# Shaping a nanobody interface on a DUF4825 protein

The target is a DUF4825 domain-containing protein from an unclassified Bacillus, and the sequence used may cover just one domain.

Target sequence: MKRNTFLITITLLAAFFAYNYFSIEQTTYGDVVSNLLKDNETVIRVEISKTSYNDNAVTSRKTAIISNEDSINRLLKEPVDMELKTHDRNPAIVYWLTFYTDVEEIKGFDIIMDNELALIGKEQYRISGNNKLAETIENLHIDWETH

The site spans several strands and their adjoining loops. On the target, Trp96, Ile93, Ile112 and Leu119 offer hydrophobic surface, while Glu47, Arg61, Lys107, Asp110 and Lys122 supply charges.

Starting nanobody: QVQLVESGGGPVEAGGSLRLSCAASGRTSSIAAMAWFRQAPGKEREFLSVLLLDSGFTSIADSVKGRFTMSRDPAKITVYLQMNGLKPEDTAVYYCAAARKSYAASGILTGRYDDWGQGTQVTVSS

Co-folded model of the target and the binder:
């Protein structure tokens, strides 16, 4: 009886610890970005680049500055439910966004990503399913400057 | 202004290793990224690697992936380029560059860096 109670307790503690560990690993784009914008910071400008590759060689680079409120809001809100899982590998540099806020004269945070992996702020993630941020970028009417 | 000083270059035999250092001084709190480039005689300047100081994110060019590694000193604004398995085609002047926090990542990839070192020569003999 005491031994069975002890084993059940250890099993429940192990399950509880495992559950919390795996839950900590998964999040959403919306949660990550809202944590980076603490104190109700407002994003006022996004600088973005897009790099295209063929056989690991760069074939084009395009850049733009996004300052209109509607486009910024789409970048922040449309991917809000995009699922992210913590990861230990860096993305390739396909999209690189730098978000600037009204509280700081310098950059607030970066997002660097390819189709599957993202660095958001200081943390690395795997994107589950479709890259909704990339979809938002491609659906915006961005005035690209080609290099 | 930020001043960048490279060191650690020199002659090395093929297959050997070198570690380049780039020490930043001056207004170093303004630095967002540091990068390594190289330029061989008669060739365009080639991007090798970049490190973002606030996140520790690094990216390295495919041409040197697996042989070169970029890192930083956690205590100061100094970055390193560890170069292993050196080949004669790695012979070039190696440059350190820094981008300020006011610049977007778009400039970092296009080589639009605010501050550049004078370069250090690496010569790989066969």
């Amino acid at each position: 009886m005491k031994r069975n109670t002890f084993l059940i307790t250890i099993t429940l503690l192990a399950a509880f610890f495992a559950y919390n560990y795996f839950s900590i690993e998964q999040t959403t784009y919306g949660d990550v970005v809202s944590n980076l914008l603490k104190d109700n910071e407002t994003v006022i400008r996004v600088e973005i680049s897009k790099t295209s590759y063929n056989d690991n060689a760069v074939t084009s680079r395009k850049t733009a500055i996004i300052s209109n409120e509607d486009s910024i809001n789409r970048l922040l809100k449309e991917p809000v439910d995009m699922e992210l899982k913590t990861h230990d590998r860096n993305p390739a540099i396909v999209y690189w966004l730098t978000f600037y806020t009204d509280v700081e004269e310098i950059k607030g945070f970066d997002i660097i990503m390819d189709n599957e992996l993202a660095l958001i702020g200081k943390e690395q993630y795997r994107i589950s399913g479709n890259n909704k941020l990339a979809e938002t970028i491609e659906n915006l009417h961005i005035d690209w400057e080609t290099h | 202004q930020v001043q960048l000083v490279e060191s650690g270059g020199g002659p090395v035999e093929a297959g050997g290793s070198l570690r380049l250092s780039c020490a930043a001084s001056g207004r170093t709190s303004s630095i967002a990224a540091m990068a390594w480039f190289r330029q061989a005689p008669g060739k365009e300047r080639e991007f090798l690697s970049v490190l973002l100081l606030d996140s520790g994110f690094t990216s390295i060019a495919d041409s040197v992936k697996g042989r070169f590694t970029m890192s930083r000193d956690p205590a100061k604004i100094t970055v390193y380029l560890q170069m292993n398995g050196l080949k004669p085609e790695d012979t070039a002047v190696y440059y350190c560059a820094a981008a300020r926090k006011s610049y977007a990542a778009s400039g970092i990839l296009t080589g639009r860096y605010d501050d550049w070192g004078q370069g250090t020569q690496v010569t790989v003999s066969s």

Initially, the binder's Leu52 in CDR2 and Ala105, Ile108 and Leu109 in CDR3 gather around target Trp96, and binder Asp54 forms a salt bridge with target Lys107. Numbering is sequential along each chain and follows no antibody scheme.

Each round mutates the baseline, the best design so far, and is compared with it. All structures and changes in binding are computational predictions that no measurement has confirmed.

## CDR2 and the target's Asn90 loop

Round 1 makes F57I/T58W, and predicted binding is greatly reduced. In the baseline, binder Phe57 lies against target Asn90, Pro91, Ile93, Ile112 and Leu119, while binder Thr58 has a backbone hydrogen bond to that same asparagine. The variant cannot be placed reliably, so its contacts are unknown. Isoleucine may cover the patch less well than a flat ring, or tryptophan may crowd the loop.

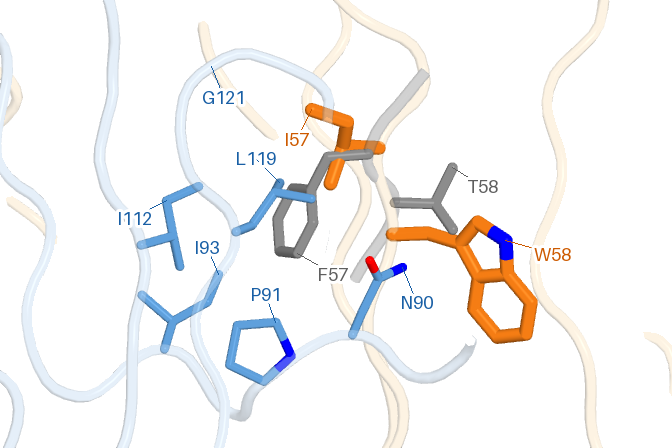
F57I/T58W near target Asn90, Pro91, Ile93 and Leu119, with old side chains in gray, new ones in orange and target residues in blue. Dashes in these pictures mark polar contacts in a single prediction; a bond that most other predictions lack is treated as absent in the text.

## CDR1, CDR3 and the surface around target Trp96

With A32W/A105L/L109V in round 2, predicted affinity is lower. Binder Ala32 has no stable partner beforehand, but Ala105 touches target Trp96, and Leu109 meets target Arg61, Ile93 and Trp96. No dependable binding mode emerges for the variant. Enlarging one CDR3 side chain while shortening another could spoil the fit, although the bulky CDR1 substitution could also contribute.

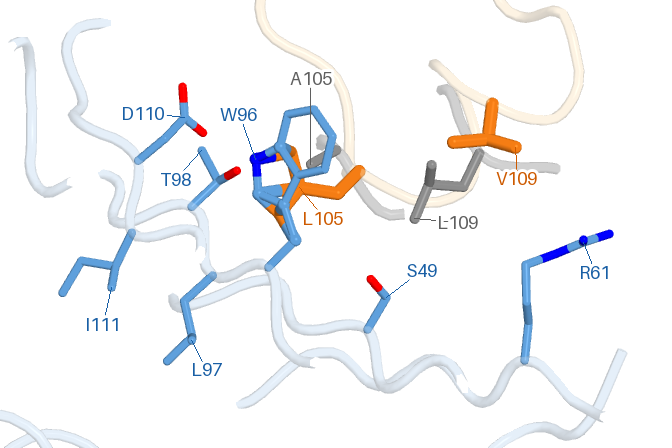
A105L and L109V with target Arg61, Trp96 and Thr98.

Round 3 introduces A32D/I108V, which is predicted to bind more tightly and becomes the baseline. Binder Val108 rests on target Trp96 as the larger isoleucine does, and binder Asp32, like the alanine it replaces, finds no lasting contact. The contacts do not explain this gain.

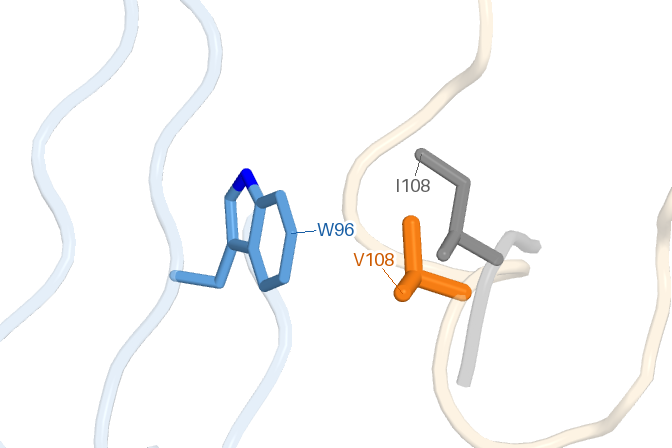
I108V beside target Trp96.

In round 4, Y103G/A105S/S106P has a positive predicted effect, and all three mutations are carried forward. Binder Tyr103 only grazes the target, so glycine sacrifices little packing. Binder Ala105, which has been touching target Trp96 and making a backbone hydrogen bond to Thr98, gives way to a serine that packs against and hydrogen-bonds to Thr98, with backbone bonds to target Glu47 and Tyr100. At binder position 106, serine's contact with target Thr63 is replaced by proline's with Trp96.

The neighbors adjust too. Binder Val108 moves from target Trp96 to Arg61 and Ile93, while binder Leu109 gains target His147 but loses Ile93 and its backbone bond to Arg61. Flexible glycine and rigid proline may together allow a loop shape better suited to the strands, but no single mutation can take the credit.

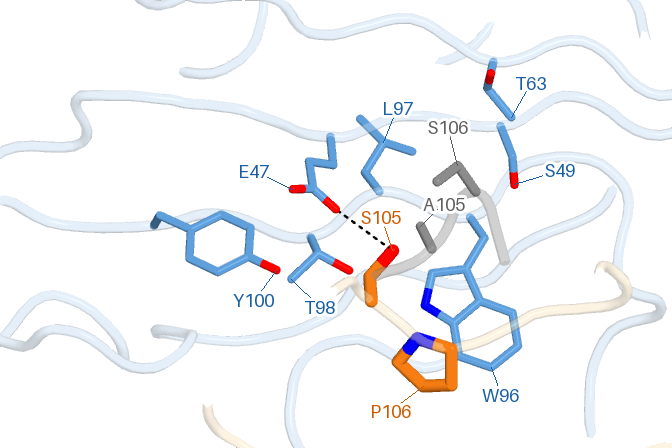
A105S and S106P among target Glu47, Thr63, Trp96, Thr98 and Tyr100.

Round 5 tries V50H/S102W/S105K, and predicted affinity is much lower. In the baseline, binder Val50 sits against target Trp96, binder Ser102 brushes target Ile106, and binder Ser105 holds the hydrogen bonds just described. The variant's placement is uncertain. A long lysine may not fit where serine does, and histidine brings polarity to a hydrophobic contact.

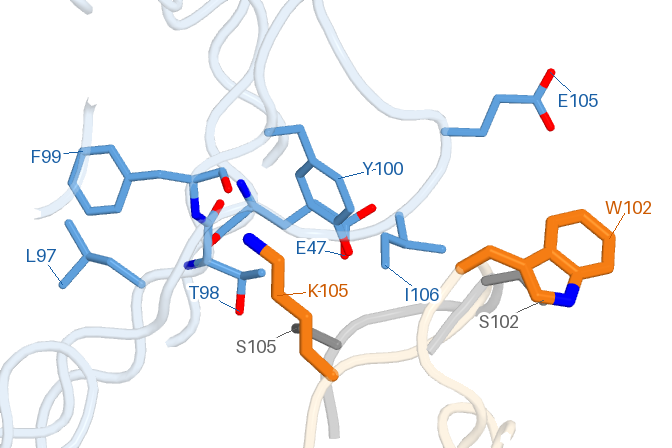
S105K and S102W overlaid on the earlier design's pose, near target Glu47, Thr98, Tyr100 and Ile106.

## The charged surface at target Glu47 and Arg61

The A99G/R112K variant of round 6 is predicted to bind far more weakly. Binder Arg112 forms a salt bridge with target Glu47 in the baseline, whereas lysine holds no steady contact. Neither alanine nor glycine at binder position 99 engages the target. The nanobody shifts: its Ser105 leaves target Thr98, and its Pro106 loses target Trp96, which its Val108 now touches.

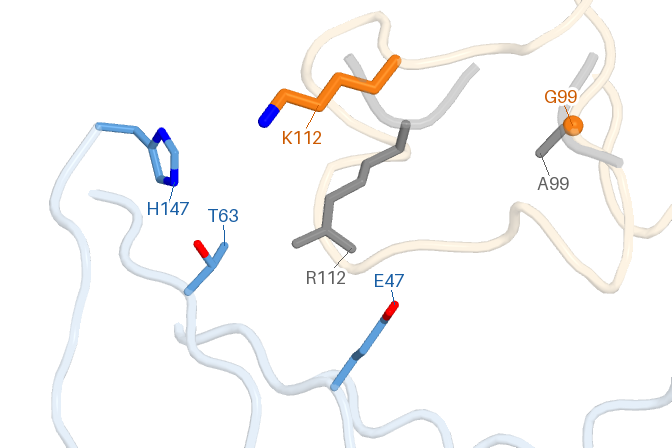
R112K and A99G with target Glu47, Thr63 and His147.

Round 7 makes R112K alone, and predicted binding is reduced. The bridge to target Glu47 disappears again, as does binder Ser105's backbone bond to that residue. Binder Val50 leaves target Trp96, and binder Asp54 loses the salt bridge it now makes with target Lys122. Fresh packing by binder Pro106 and Val108 apparently does not compensate.

Lysine keeps the charge, so arginine's reach and forked hydrogen-bonding group probably matter in this baseline. The larger loss in round 6 suggests that A99G adds a cost, perhaps by loosening CDR3.

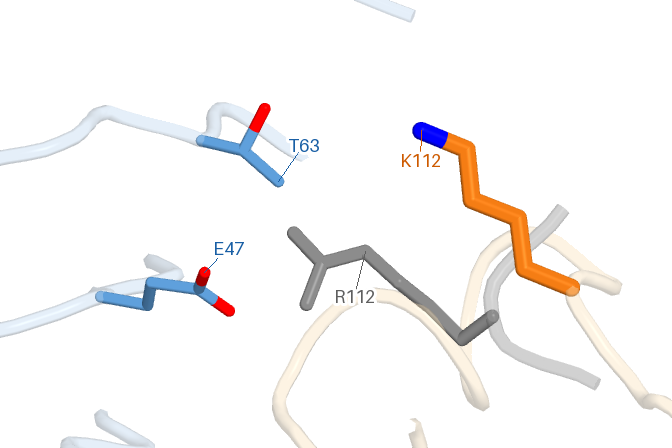
R112K near target Glu47 and Thr63.

For S55A/L109F/R112P in round 8, the predicted effect is strongly negative. Binder Ser55 lies against target Lys122, which alanine scarcely reaches, and binder Asp54's bridge to that lysine breaks. Phenylalanine at binder position 109 keeps target Arg61 but exchanges His147 for Thr51, while proline cannot pair with target Glu47. Losing salt bridges from both CDR2 and CDR3 is a plausible cause.

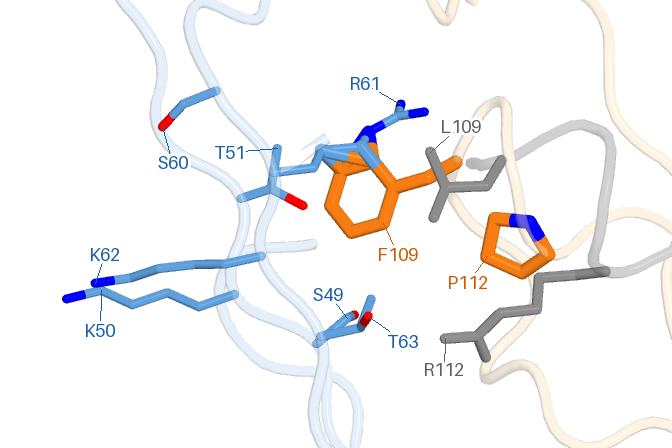
L109F and R112P beside target Thr51, Arg61 and Thr63.

Round 9 combines D32E/G103R/R112K and gives much lower predicted affinity. In the current baseline, binder Asp32 forms a salt bridge with target Lys107, close to the like-charged Asp110, and binder Gly103 skims target Tyr100. The variant has no trustworthy modelled arrangement. R112K is already unfavorable alone, and a longer acid or a bulky replacement for glycine may add to the penalty.

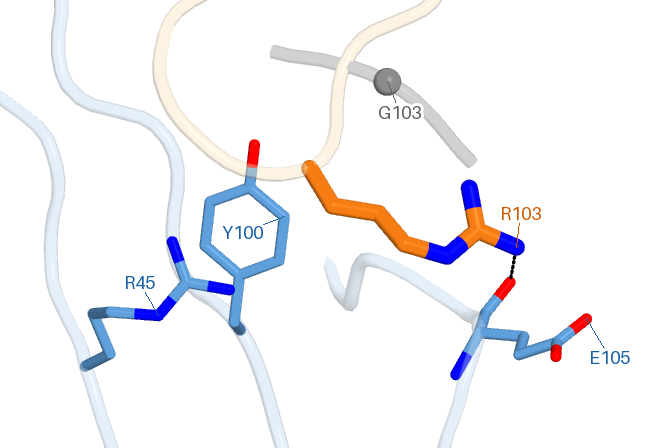
G103R with target Arg45, Tyr100 and Glu105.

## CDR2 between target Trp96 and Lys122

Round 10 brings L52T/S55G/L109P, and predicted binding is sharply reduced. All three original residues touch the target: Leu52 at Trp96, Ser55 at Lys122, and Leu109 at Arg61 and His147. Their replacements cannot be located with confidence. Each has less reach, so lost packing is a reasonable guess, and proline may also distort the backbone.

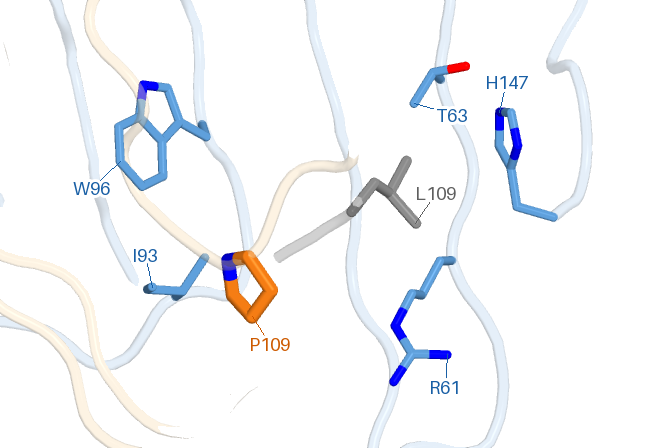
L109P overlaid on the earlier design's pose, with target Arg61, Ile93, Trp96 and His147.

With L52G/S55E/S102R in round 11, the nanobody is predicted to bind much more weakly. Glycine removes the binder Leu52 side chain that rests on target Trp96, while larger, charged residues replace the serines beside target Lys122 and Ile106. Glutamate could in principle pair with that lysine, but the modelled complex is too uncertain to show whether it does.

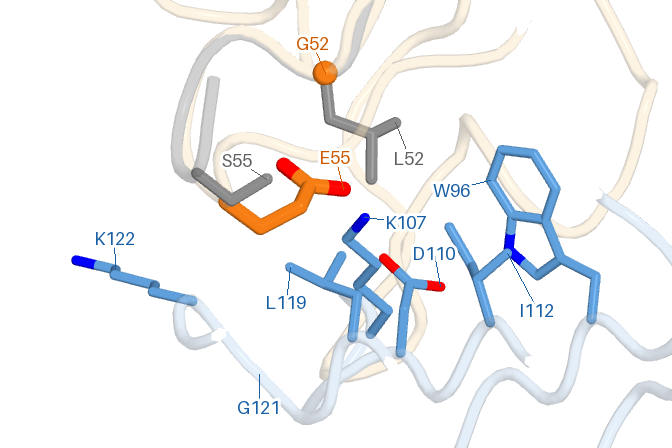
S55E and L52G overlaid on the earlier design's pose, near target Trp96, Asp110 and Lys122.

## CDR3 near target Thr51 and Val58

Round 12 makes A104S/V108I/D114V. Predicted affinity is higher, and this becomes the baseline. Binder Val108 contacts target Arg61 and Ile93, whereas the restored isoleucine meets Thr51, Val58 and Arg61. Binder position 104 still only brushes target Glu47 and Tyr100, binder position 114 remains without a stable partner, and binder Ser105 loses its hydrogen bond to target Thr98.

Isoleucine's extra carbon may suit the surface that position 108 has faced since round 4. That would make sense of reversing an earlier mutation, although the other two changes could contribute indirectly.

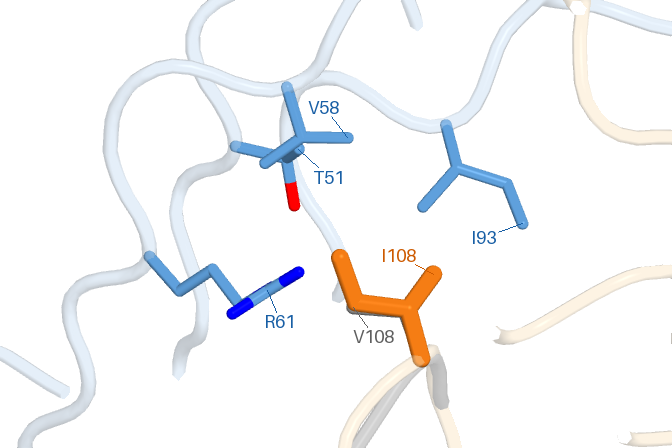
V108I among target Thr51, Val58, Arg61 and Ile93.

## The region around target Lys107 and Asp110

In round 13, S55Y/F57M/R112E has a strongly negative predicted effect. Binder Ser55 touches target Leu119 and Lys122; tyrosine keeps Leu119, reaches Trp96 and Ile112, and hydrogen-bonds to Asp110. Binder Met57 retains the phenylalanine's partners. Binder Arg112 by now only grazes target Glu47 and Thr63, and its glutamate replacement forms a salt bridge with target Arg61.

However, the nanobody shifts, and its Asp32 loses target Lys107. The new contacts may come at the expense of a better overall fit.

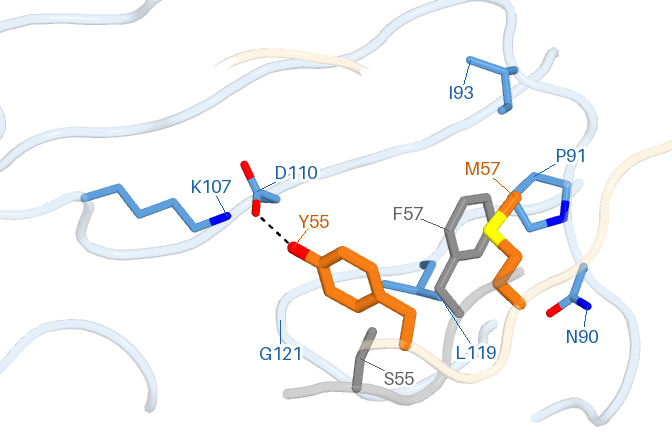
F57M and S55Y with target Pro91, Ile93, Lys107, Asp110 and Leu119.

Round 14 tries D32N/L52A/G107Y, and predicted binding is greatly reduced. Asparagine removes the charge that binder Asp32 offers target Lys107, alanine trims the leucine lying on target Trp96, and tyrosine adds a ring where binder Gly107 just reaches that tryptophan. Any of these could hurt, and there is no reliable structure to help distinguish them.

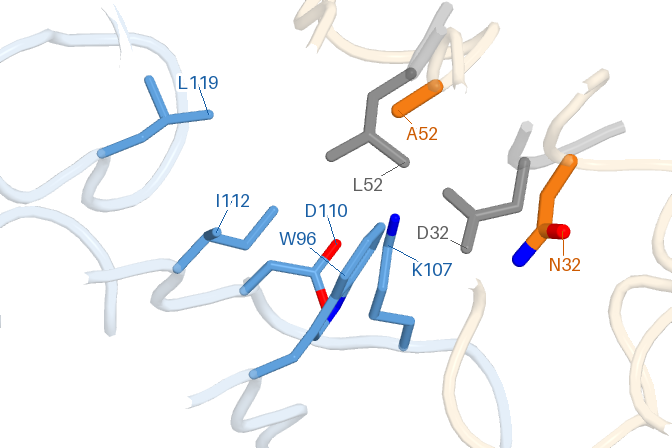
L52A and D32N near target Trp96, Lys107 and Asp110.

## CDR3 over target Trp96 and Thr98

Round 15 introduces P106S/G107L/T110V, with far lower predicted affinity. In the baseline, binder Pro106 lies against target Trp96, with binder Gly107 just alongside and Thr110 making no lasting contact. The variant's binding mode is unresolved. Proline rings pack well on aromatic surfaces and glycine permits tight turns, so replacing both may cost packing and loop shape.

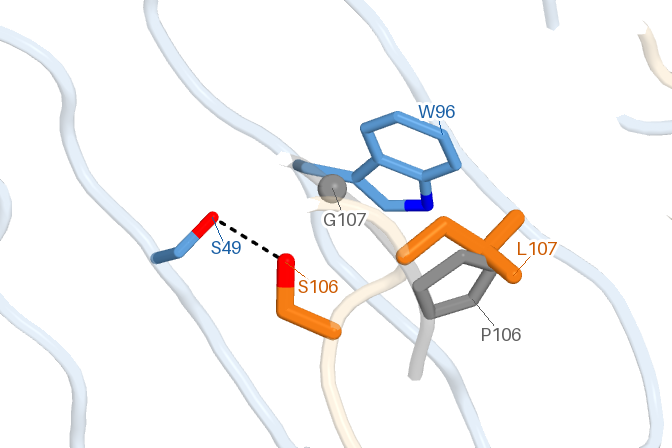
P106S and G107L beside target Ser49 and Trp96.

The D32A/S105A/P106S variant of round 16 is predicted to bind much more weakly. It removes the acid that pairs with target Lys107, the serine against target Thr98 and the proline on target Trp96, and its own contacts cannot be assigned reliably. All three mutations restore starting residues, which supports the value of the replaced trio without ranking its members.

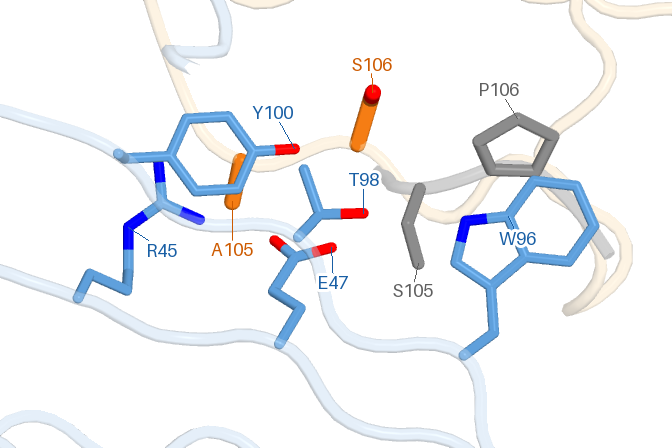
S105A and P106S overlaid on the earlier design's pose, with target Glu47, Trp96, Thr98 and Tyr100.

## Polar residues facing target Glu47 and Lys107

Round 17 makes R112Q alone. Predicted binding is improved, and the mutation is kept. Binder Arg112 makes only glancing contact with target Glu47 and Thr63 in this baseline, and glutamine has no steady partner. Elsewhere, binder Ser105 regains a backbone hydrogen bond to target Tyr100, and binder Ile108 adds target Ile93.

The benefit seems indirect, with a neutral residue perhaps letting CDR3 settle. The lysine and proline variants replace an arginine that still forms a salt bridge, and the glutamate variant carries other mutations, so those results do not conflict with this one.

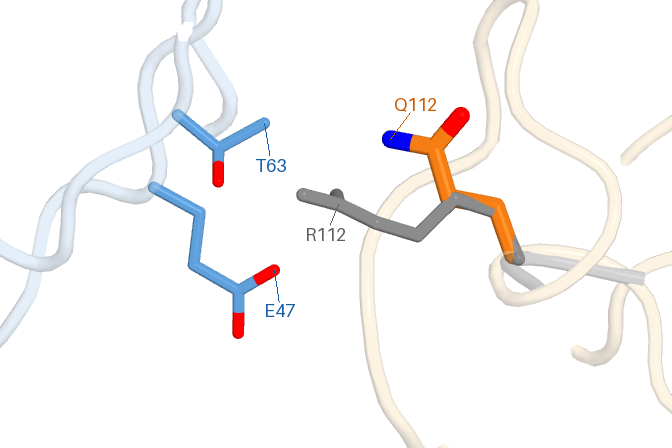
R112Q near target Glu47 and Thr63.

For D32N/S104E in round 18, the predicted effect is negative. Binder Asn32 hydrogen-bonds to target Lys107 in place of the salt bridge, while binder Glu104, like serine, hardly engages target Glu47 and Tyr100. Binder Asp54 switches from target Lys122 to Lys107, approaching the like-charged Asp110, and binder Ser55 loses target Leu119. This suggests that a separate acid for each lysine is preferable, though S104E may share responsibility.

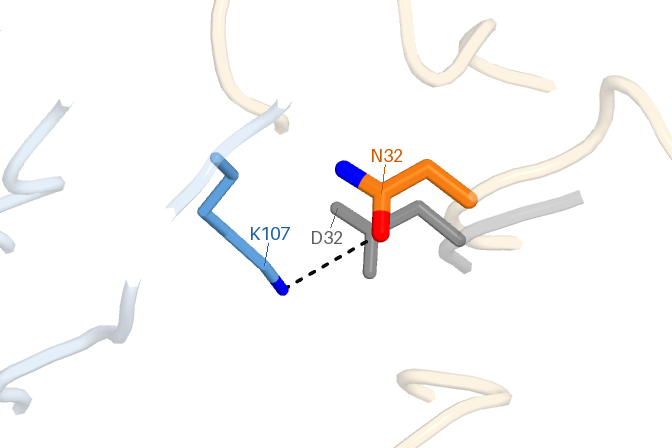
D32N beside target Lys107.

## The whole interface

The best design comes from round 17 and differs from the start by A32D/Y103G/A104S/A105S/S106P/R112Q/D114V. Its predicted affinity is far higher than the starting nanobody's, and its interface is modelled with confidence.

Final nanobody: QVQLVESGGGPVEAGGSLRLSCAASGRTSSIDAMAWFRQAPGKEREFLSVLLLDSGFTSIADSVKGRFTMSRDPAKITVYLQMNGLKPEDTAVYYCAAARKSGSSPGILTGQYVDWGQGTQVTVSS

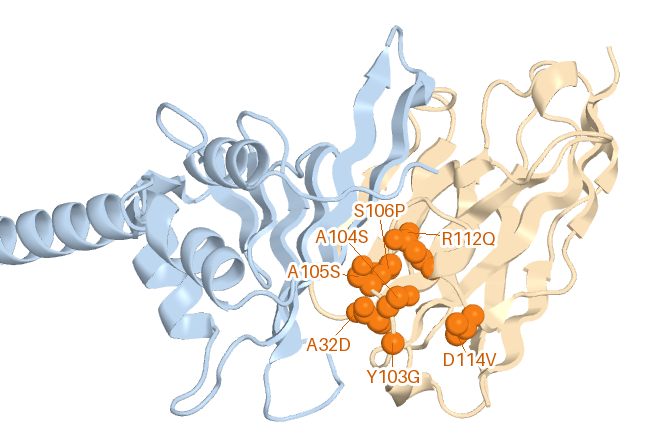
The final complex, with the target in pale blue, the binder in pale orange and side chains that differ from the start as orange spheres.

The predictions favor a binder that covers target Trp96 with compact nonpolar side chains, here Val50, Leu52 and Pro106. They retain the binder's aromatic Phe57 across target Pro91, Ile93, Ile112 and Leu119, and its aliphatic Ile108 and Leu109 around target Arg61. Small residues at binder positions 103 and 105 appear to let the CDR3 backbone hydrogen-bond with target Tyr100 and Glu47. Aspartates at binder positions 32 and 54 pair with target Lys107 and Lys122, respectively. Binder position 112 depends on context: arginine is favored over lysine while it bridges to target Glu47, and glutamine over arginine once that bridge has faded.

The same predictions argue against shrinking binder Leu52, replacing Phe57 or Pro106, adding bulk at positions 55, 105 or 107, or neutralizing Asp32. Because those changes appear only alongside other mutations, they are cautions rather than rules about single residues.